Q: The target is small ribosomal subunit protein uS7 from Endomicrobium trichonymphae.

Target sequence: MPRKALKPKEKRGLPEPDSKFGSVQIARFISKLNFEGKKSIAESIMYGSFDIIKERTGEDPVSVFNRALENIRPLLEVRPRRVGGATYQVPMEVPVIRSTTLAINWLIGIARSKTGKPMREKLAQEIIDASKKEGAAVKKREDTHKMAEANKAFAHYRW

Starting minibinder: ESLMEELKRNGKLILEFMRKFKSADEVLKALKEKGFSDLFLQFLRNHIENYYRGFDKPFEKILQQ

In silico complex, binder last:
Amino acid sequence: MPRKALKPKEKRGLPEPDSKFGSVQIARFISKLNFEGKKSIAESIMYGSFDIIKERTGEDPVSVFNRALENIRPLLEVRPRRVGGATYQVPMEVPVIRSTTLAINWLIGIARSKTGKPMREKLAQEIIDASKKEGAAVKKREDTHKMAEANKAFAHYRW
Amino acid sequence: ESLMEELKRNGKLILEFMRKFKSADEVLKALKEKGFSDLFLQFLRNHIENYYRGFDKPFEKILQQ
Repeated sequence: MPRKALKPKEKRGLPEPDSKFGSVQIARFISKLNFEGKKSIAESIMYGSFDIIKERTGEDPVSVFNRALENIRPLLEVRPRRVGGATYQVPMEVPVIRSTTLAINWLIGIARSKTGKPMREKLAQEIIDASKKEGAAVKKREDTHKMAEANKAFAHYRW
Repeated sequence: ESLMEELKRNGKLILEFMRKFKSADEVLKALKEKGFSDLFLQFLRNHIENYYRGFDKPFEKILQQ
């Protein structure tokens, strides 16, 4: 019976800390950068971006990165729910692990969408901007919260 | 300005488009041409789709204010 319910193996726990800074958060980020199983390329991008962060800000890049993630992580989001024939966007609190995953995916996606520069530079600048509460990832957090607020009036149908 | 405030401020225009056109896609395209943000259009889509399916009477009432 549990065999039918088994999903493909999912990452449920946190990865081993990254080899350079000993940070689980950095390791999670590198894992999300890693396309096609080429971890060394993802590590090169991440650590190269940290060198750029240090160069441009003069701060500890780990501190800047952690501050950026805190500024991007959403507290609320909407999730679709079907009730009868209608679909509603229901406001939901975001658990810490999911909020971190969203922040990481938004940063990576935004950096990848830009052209004309190496990924390490695009990523570094997005992290710097987010650490100052600026940039597209922070805007995505704000928009996510606005959407949740706007749908608050309809959540009572399910409570 | 919140999305709900923007909705109420533009309710007559949105209702006009919903009655003029036959689908949510047509309404949203026309609103985009009027300069409404992608976030606002994203907010509206689910409600306009429900309206055309006959379900979202609270939405229609908000637009009539």

All structures and effects here are computed predictions, and none has been confirmed by experiment.

What happens when the binder takes leucine 39 to tyrosine and phenylalanine 55 to tyrosine?

A: Leu39 rests against the target's Asp143, Lys146 and Met147, and Phe55 against its Gly85 and Ala86. Predicted binding is far weaker, with no reliable placement on the target. A bulky ring may crowd position 39, though either substitution could be responsible.

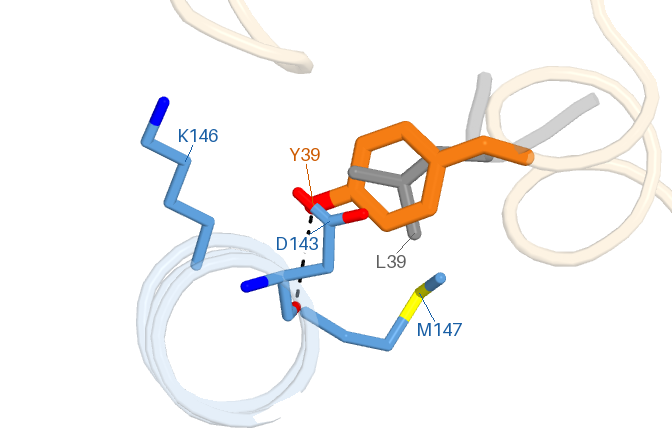
Binder leucine 39 to tyrosine beside target Asp143, Lys146 and Met147, with the old side chain gray, the new orange and the target blue. Dashes in these pictures mark polar contacts in a single prediction; the text follows the consensus of the predictions, so the two can differ.

Q: What about asparagine 50 to proline, arginine 53 to tyrosine and aspartate 56 to glutamate?

A: Asn50 touches target Ala86 and hydrogen-bonds to the Thr87 backbone, Arg53 grazes target Gly85, and Asp56 has no lasting contact. The step is predicted to be severely damaging. No convincing complex emerges, perhaps because proline removes the hydrogen bond and distorts the third helix.

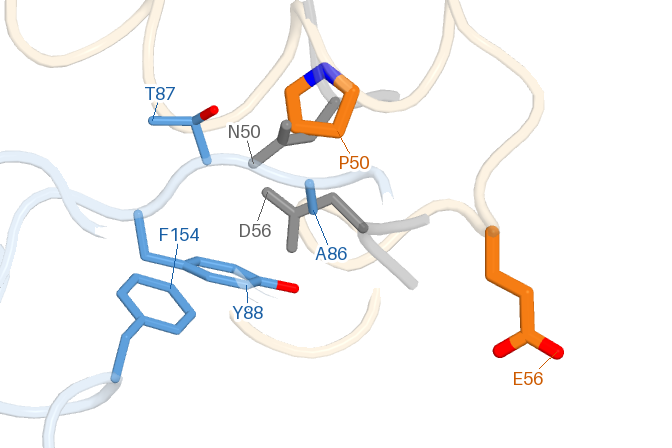
Asparagine 50 to proline and aspartate 56 to glutamate, overlaid on the parent's pose near target Ala86, Thr87, Tyr88 and Phe154.

Q: And leucine 3 to alanine?

A: Leu3, in the first helix, lies against the target's Lys146, Met147 and Ala150. The variant is much less likely to bind, by the model, and finds no dependable position. This substitution comes alone, suggesting that a methyl group is too small to cover that greasy stretch of target helix.

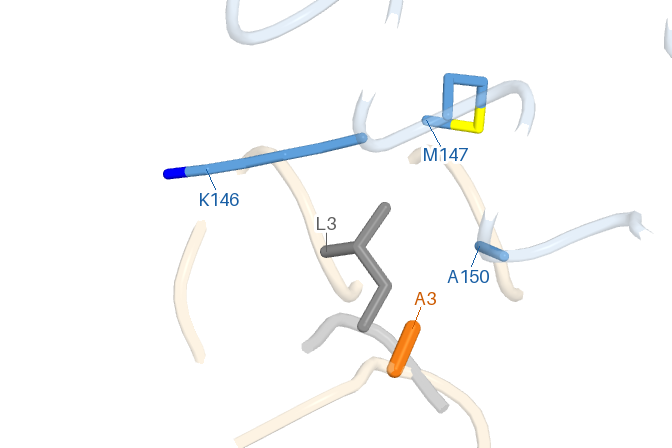
Leucine 3 to alanine beside target Lys146, Met147 and Ala150.

Q: How do asparagine 46 to tryptophan and asparagine 50 to leucine fare?

A: Both asparagines hydrogen-bond to the backbone of target Thr87, with Asn46 also touching Gln89 and Asn50 touching Ala86. The pair is predicted to be strongly deleterious, leaving the docking uncertain. Hydrophobic side chains probably suit this exposed strand backbone poorly.

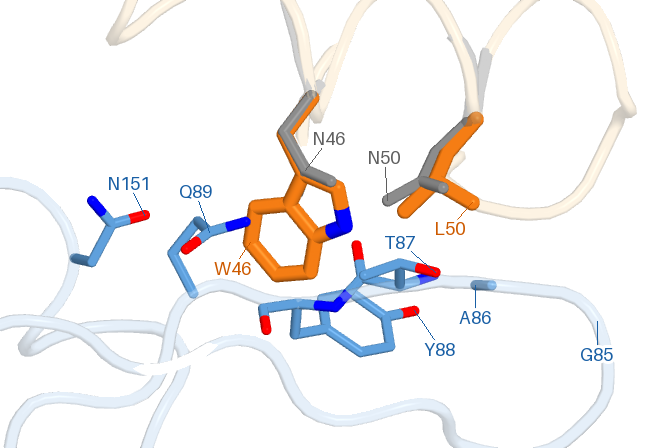
Asparagine 46 to tryptophan and asparagine 50 to leucine, overlaid on the parent's pose near target Ala86, Thr87 and Gln89.

Q: What of phenylalanine 17 to tyrosine and aspartate 56 to lysine?

A: Neither old residue touches the target consistently. Predicted binding is stronger, and this variant becomes the parent. The new residues also lack steady contacts, so the interface offers no explanation.

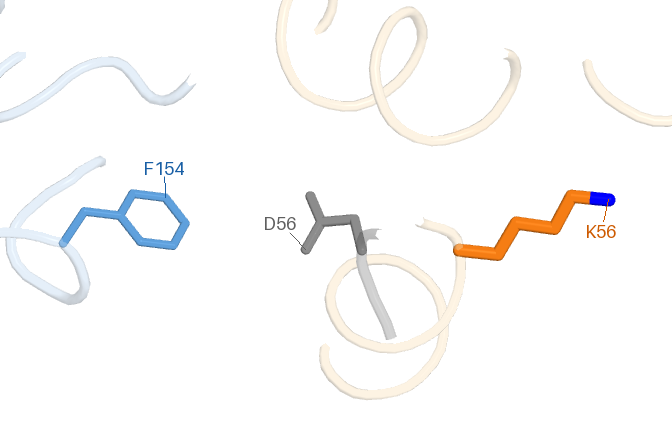
Aspartate 56 to lysine near target Phe154.

Q: Take leucine 3 to alanine, leucine 39 to isoleucine and asparagine 50 to leucine.

A: The leucines lie on the target helix around Met147, while Asn50 bonds to the target's Thr87 backbone. This is predicted to be highly damaging, and no trustworthy arrangement appears. Ala3 was enough to do that earlier, so little can be inferred about the others.

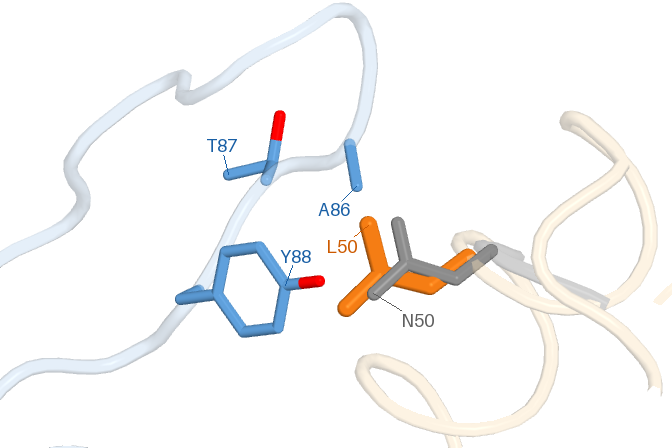
Asparagine 50 to leucine, overlaid on the parent's pose near target Ala86, Thr87 and Tyr88.

Q: What about phenylalanine 36 to histidine, arginine 53 to lysine and phenylalanine 55 to histidine?

A: Phe36 has no regular target contact, Arg53 now brushes target Thr87, and Phe55 covers target Gly85 and Ala86. The step is predicted to be advantageous and supplies the new parent. His55 keeps that packing, while His36 and Lys53 make no steady contact. A smaller, more polar ring may suit this exposed spot, but the credit cannot be divided.

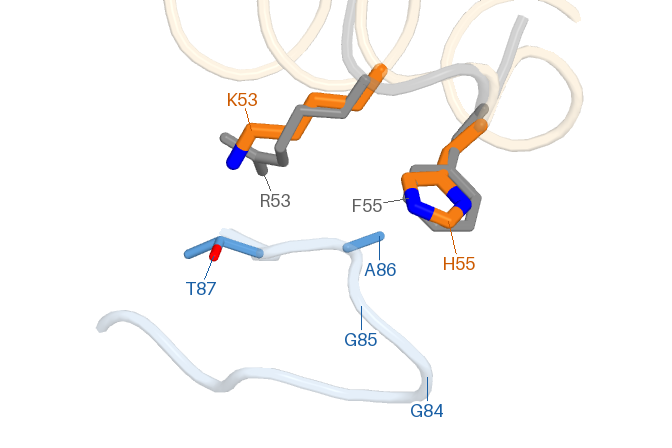
Phenylalanine 55 to histidine and arginine 53 to lysine beside target Gly84, Gly85, Ala86 and Thr87.

Q: And glutamate 16 to serine, histidine 55 to aspartate and lysine 57 to alanine?

A: Only His55 touches the target steadily, at Gly85 and Ala86. The variant is less likely to bind, by the model. Asp55 keeps Ala86 and bonds to the Thr87 backbone but leaves Gly85, and Ala57 grazes target Tyr88. Binder Pro58 gains target Ala86, while binder Asn50 loses it and Phe43 loses its packing on target Asn151. The lost packing may outweigh the new bond.

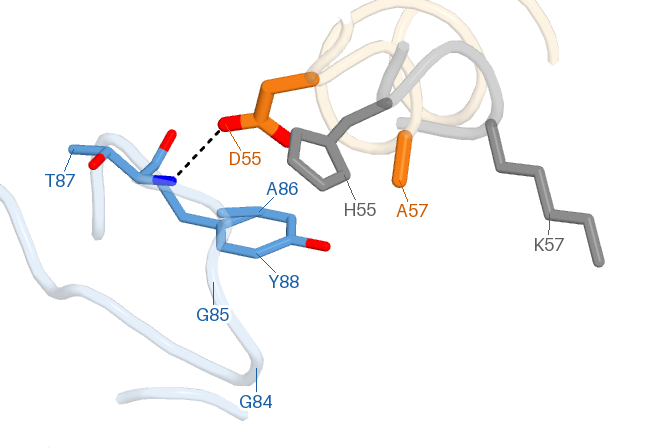
Histidine 55 to aspartate and lysine 57 to alanine near target Gly85, Ala86, Thr87 and Tyr88.

Q: How about leucine 39 to alanine with histidine 55 to threonine?

A: Leu39 meets target Asp143, Lys146 and Met147, and His55 meets target Gly85 and Ala86. Predicted binding is much weaker, without a well-defined complex. Both side chains shrink, plausibly loosening the hold on helix and loop together.

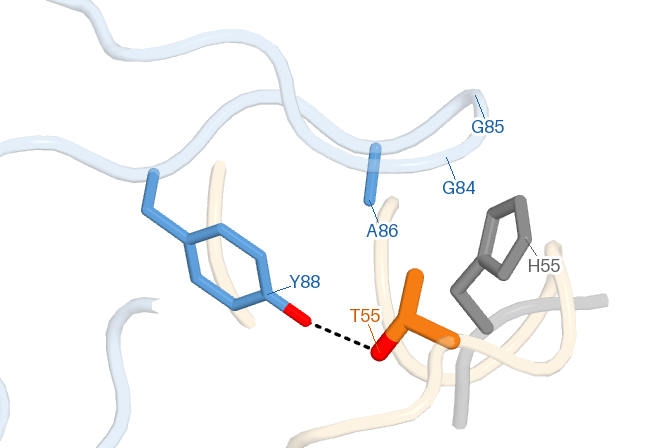
Histidine 55 to threonine near target Gly84, Gly85, Ala86 and Tyr88.

Q: What follows from lysine 20 to glutamate and leucine 63 to alanine?

A: Neither is in steady contact with the target. The pair is predicted to be deleterious. The replacements make no contact either, so the cause is unclear; Leu63 might support the binder's own fold.

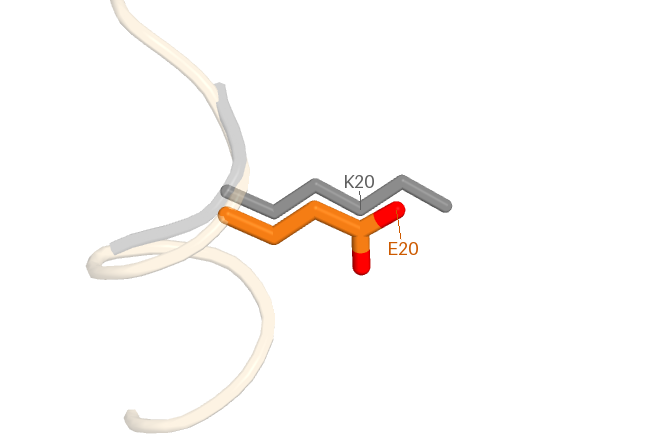
Lysine 20 to glutamate, with no target residue close enough to draw.

Q: Consider leucine 3 to lysine, methionine 4 to phenylalanine and glutamine 42 to glycine.

A: Leu3 covers target Lys146, Met147 and Ala150, Met4 touches Ala150, and Gln42 touches Met147. The design is far less likely to bind, by the model, and its placement is unresolved. Lysine brings like charge toward target Lys146 and glycine can destabilize a helix; either may contribute.

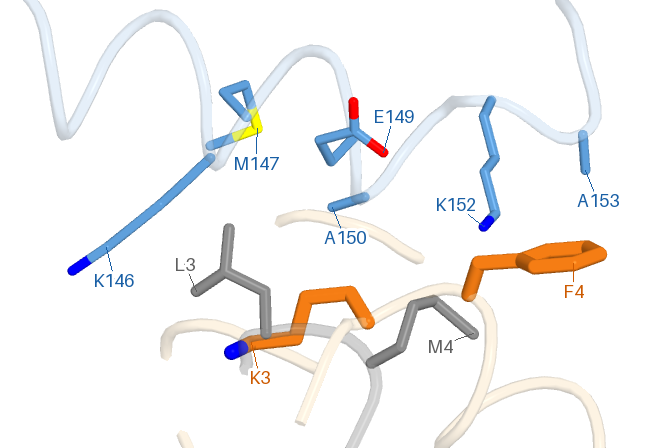
Leucine 3 to lysine and methionine 4 to phenylalanine near target Lys146, Met147 and Ala150.

Q: And leucine 3 to methionine, glutamine 42 to phenylalanine and asparagine 50 to alanine?

A: Leu3 and Gln42 share target Met147, and Asn50 bonds to the target's Thr87 backbone. The predicted effect is very damaging, with no credible docking. Methionine stays hydrophobic, but alanine cannot supply the side-chain hydrogen bond and phenylalanine adds bulk. Their effects cannot be separated.

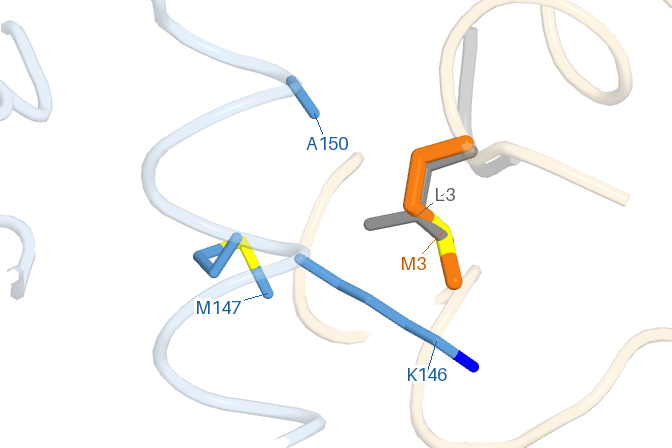
Leucine 3 to methionine, overlaid on the parent's pose beside target Lys146, Met147 and Ala150.

Q: What about methionine 4 to proline, phenylalanine 43 to methionine and proline 58 to arginine?

A: On the target, Met4 touches Ala150, Phe43 spans Met147, Ala150 and Asn151, and Pro58 meets Tyr88 and Phe154. Predicted binding is far weaker, and the binder shifts. Pro4 keeps Ala150, Met43 touches Met147 and Phe154, and Arg58 retains only Tyr88. Binder Leu7 reaches target Phe154, and binder Ile62 and Gln65 reach target Tyr157. These gains apparently cannot replace the original fit, which may depend on the Phe43 ring.

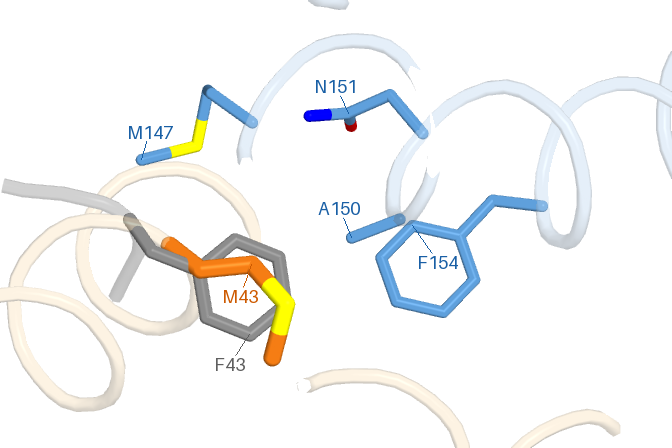
Phenylalanine 43 to methionine beside target Met147, Ala150, Asn151 and Phe154.

Q: What does asparagine 46 to serine do?

A: Asn46 bonds to the target's Thr87 backbone and touches Gln89. The substitution is predicted to be beneficial and is carried into the parent. Ser46 keeps Gln89 but gives up the hydrogen bond, so that bond seems dispensable. A smaller side chain may sit more comfortably against the strand.

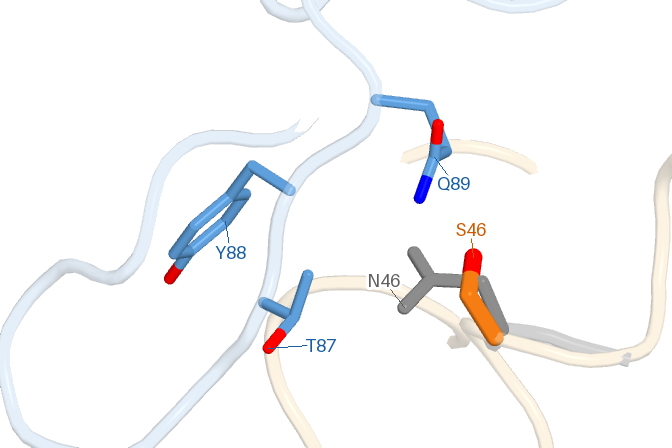
Asparagine 46 to serine beside target Thr87, Tyr88 and Gln89.

Q: And lysine 29 to alanine?

A: Lys29, in the second helix, has no lasting target contact. The change is predicted to be neutral, and the parent stays. Ala29 is likewise outside the interface, which probably explains the indifference.

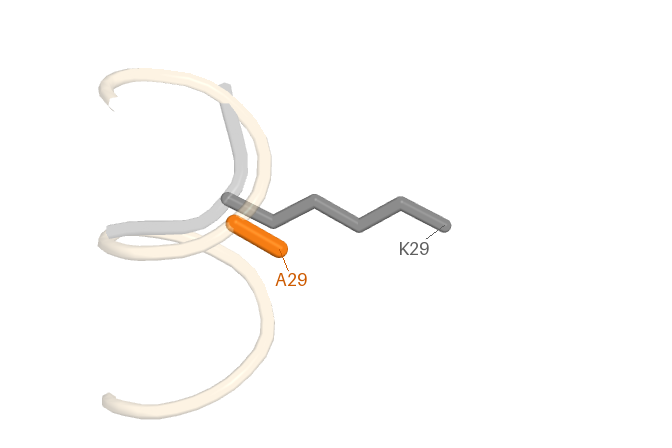
Lysine 29 to alanine, with no target residue close enough to draw.

Q: How do methionine 18 to leucine, serine 46 to asparagine and leucine 63 to alanine fare?

A: Only Ser46 touches the target, at Gln89. The step is predicted to be strongly deleterious. Asn46 regains the Thr87 bond, but binder Met4, Pro58 and Lys61 lose target Ala150, Tyr88 and Ala153, respectively. Leu18 and Ala63 have no steady contacts, so they may disturb how the binder's helices sit together, adding to the cost of losing serine.

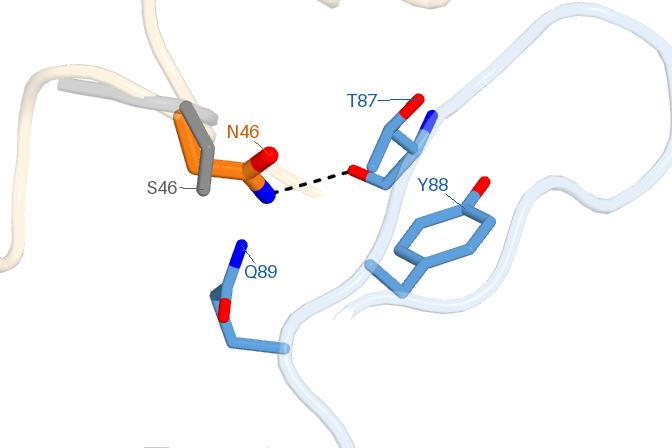
Serine 46 to asparagine beside target Thr87, Tyr88 and Gln89.

Q: What about lysine 20 to glutamate with serine 46 to asparagine?

A: Lys20 is outside the interface, and Ser46 touches target Gln89. Predicted binding is weaker. Glu20 makes no contact, while Asn46 keeps Gln89 and again bonds to the target's Thr87 backbone. This fits a preference for serine, though Glu20 may contribute.

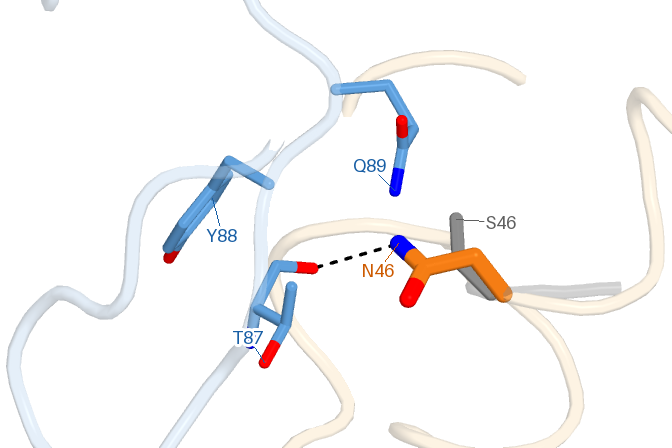
Serine 46 to asparagine near target Thr87, Tyr88 and Gln89.

Q: And leucine 39 to serine with glutamine 65 to leucine?

A: Leu39 lies on target Asp143, Lys146 and Met147. Gln65 touches target Ala153 and hydrogen-bonds to its backbone and that of Ala150. The variant is much less likely to bind, by the model. Ser39 only skims Asp143 and Met147, and Leu65 loses steady contact, although binder Pro58 gains target Phe154. Losing hydrophobic cover and polar anchoring together probably explains it.

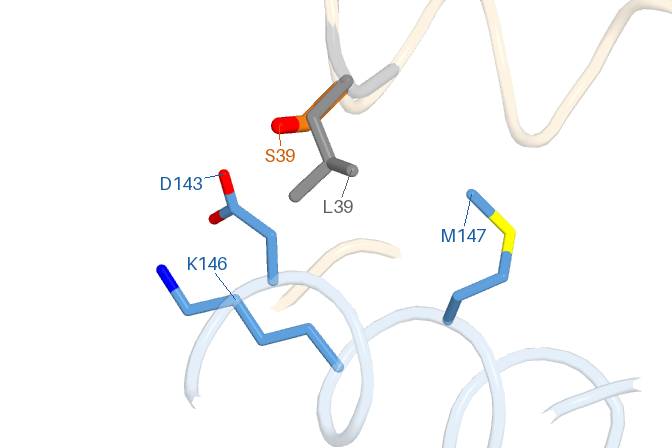
Leucine 39 to serine beside target Asp143, Lys146 and Met147.

Q: Which design comes out best?

A: The parent carrying Tyr17, His36, Ser46, Lys53, His55 and Lys56. Its predicted binding is far stronger than the starting design's, and its interface is modelled with confidence.

Final sequence: ESLMEELKRNGKLILEYMRKFKSADEVLKALKEKGHSDLFLQFLRSHIENYYKGHKKPFEKILQQ

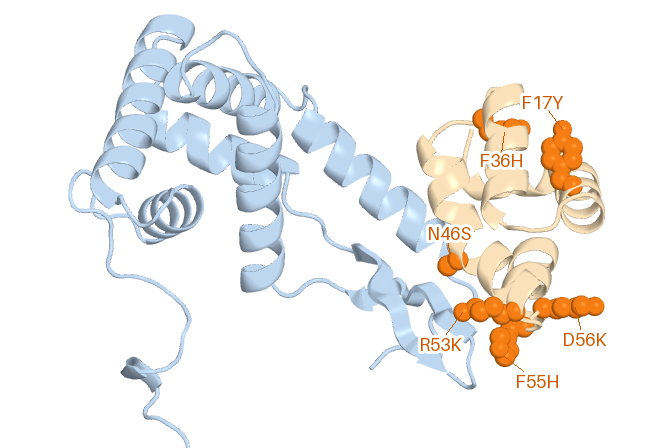
The final complex, with the target pale blue, the binder pale orange and side chains that differ from the start as orange spheres.

Q: What does this target want from a binder?

A: The predictions favor hydrophobic cover on the target helix from Asp143 to Asn151, provided by binder Leu3, Leu39 and Phe43, with Met4 and Gln42 alongside. The evidence is clearest for Leu3, since the others change only in combinations.

Along the target's strand and adjoining loop, they favor a small serine at binder position 46, Asn50 bonding to the Thr87 backbone, and a ring such as His55 over Gly85 and Ala86.

Binder His47, never varied, bonds to target Asn151 and touches Phe154. Binder Pro58 rests on target Tyr88, Lys61 and Ile62 meet target Phe154, and the polar Gln65 bonds to the backbone of target Ala150 and Ala153.

The predictions argue against shrinking the interface leucines, putting proline or bulky hydrophobic residues against the strand, and assuming that residues outside the interface, such as Leu63, are free to change. An extra hydrogen bond does not by itself mean stronger predicted binding.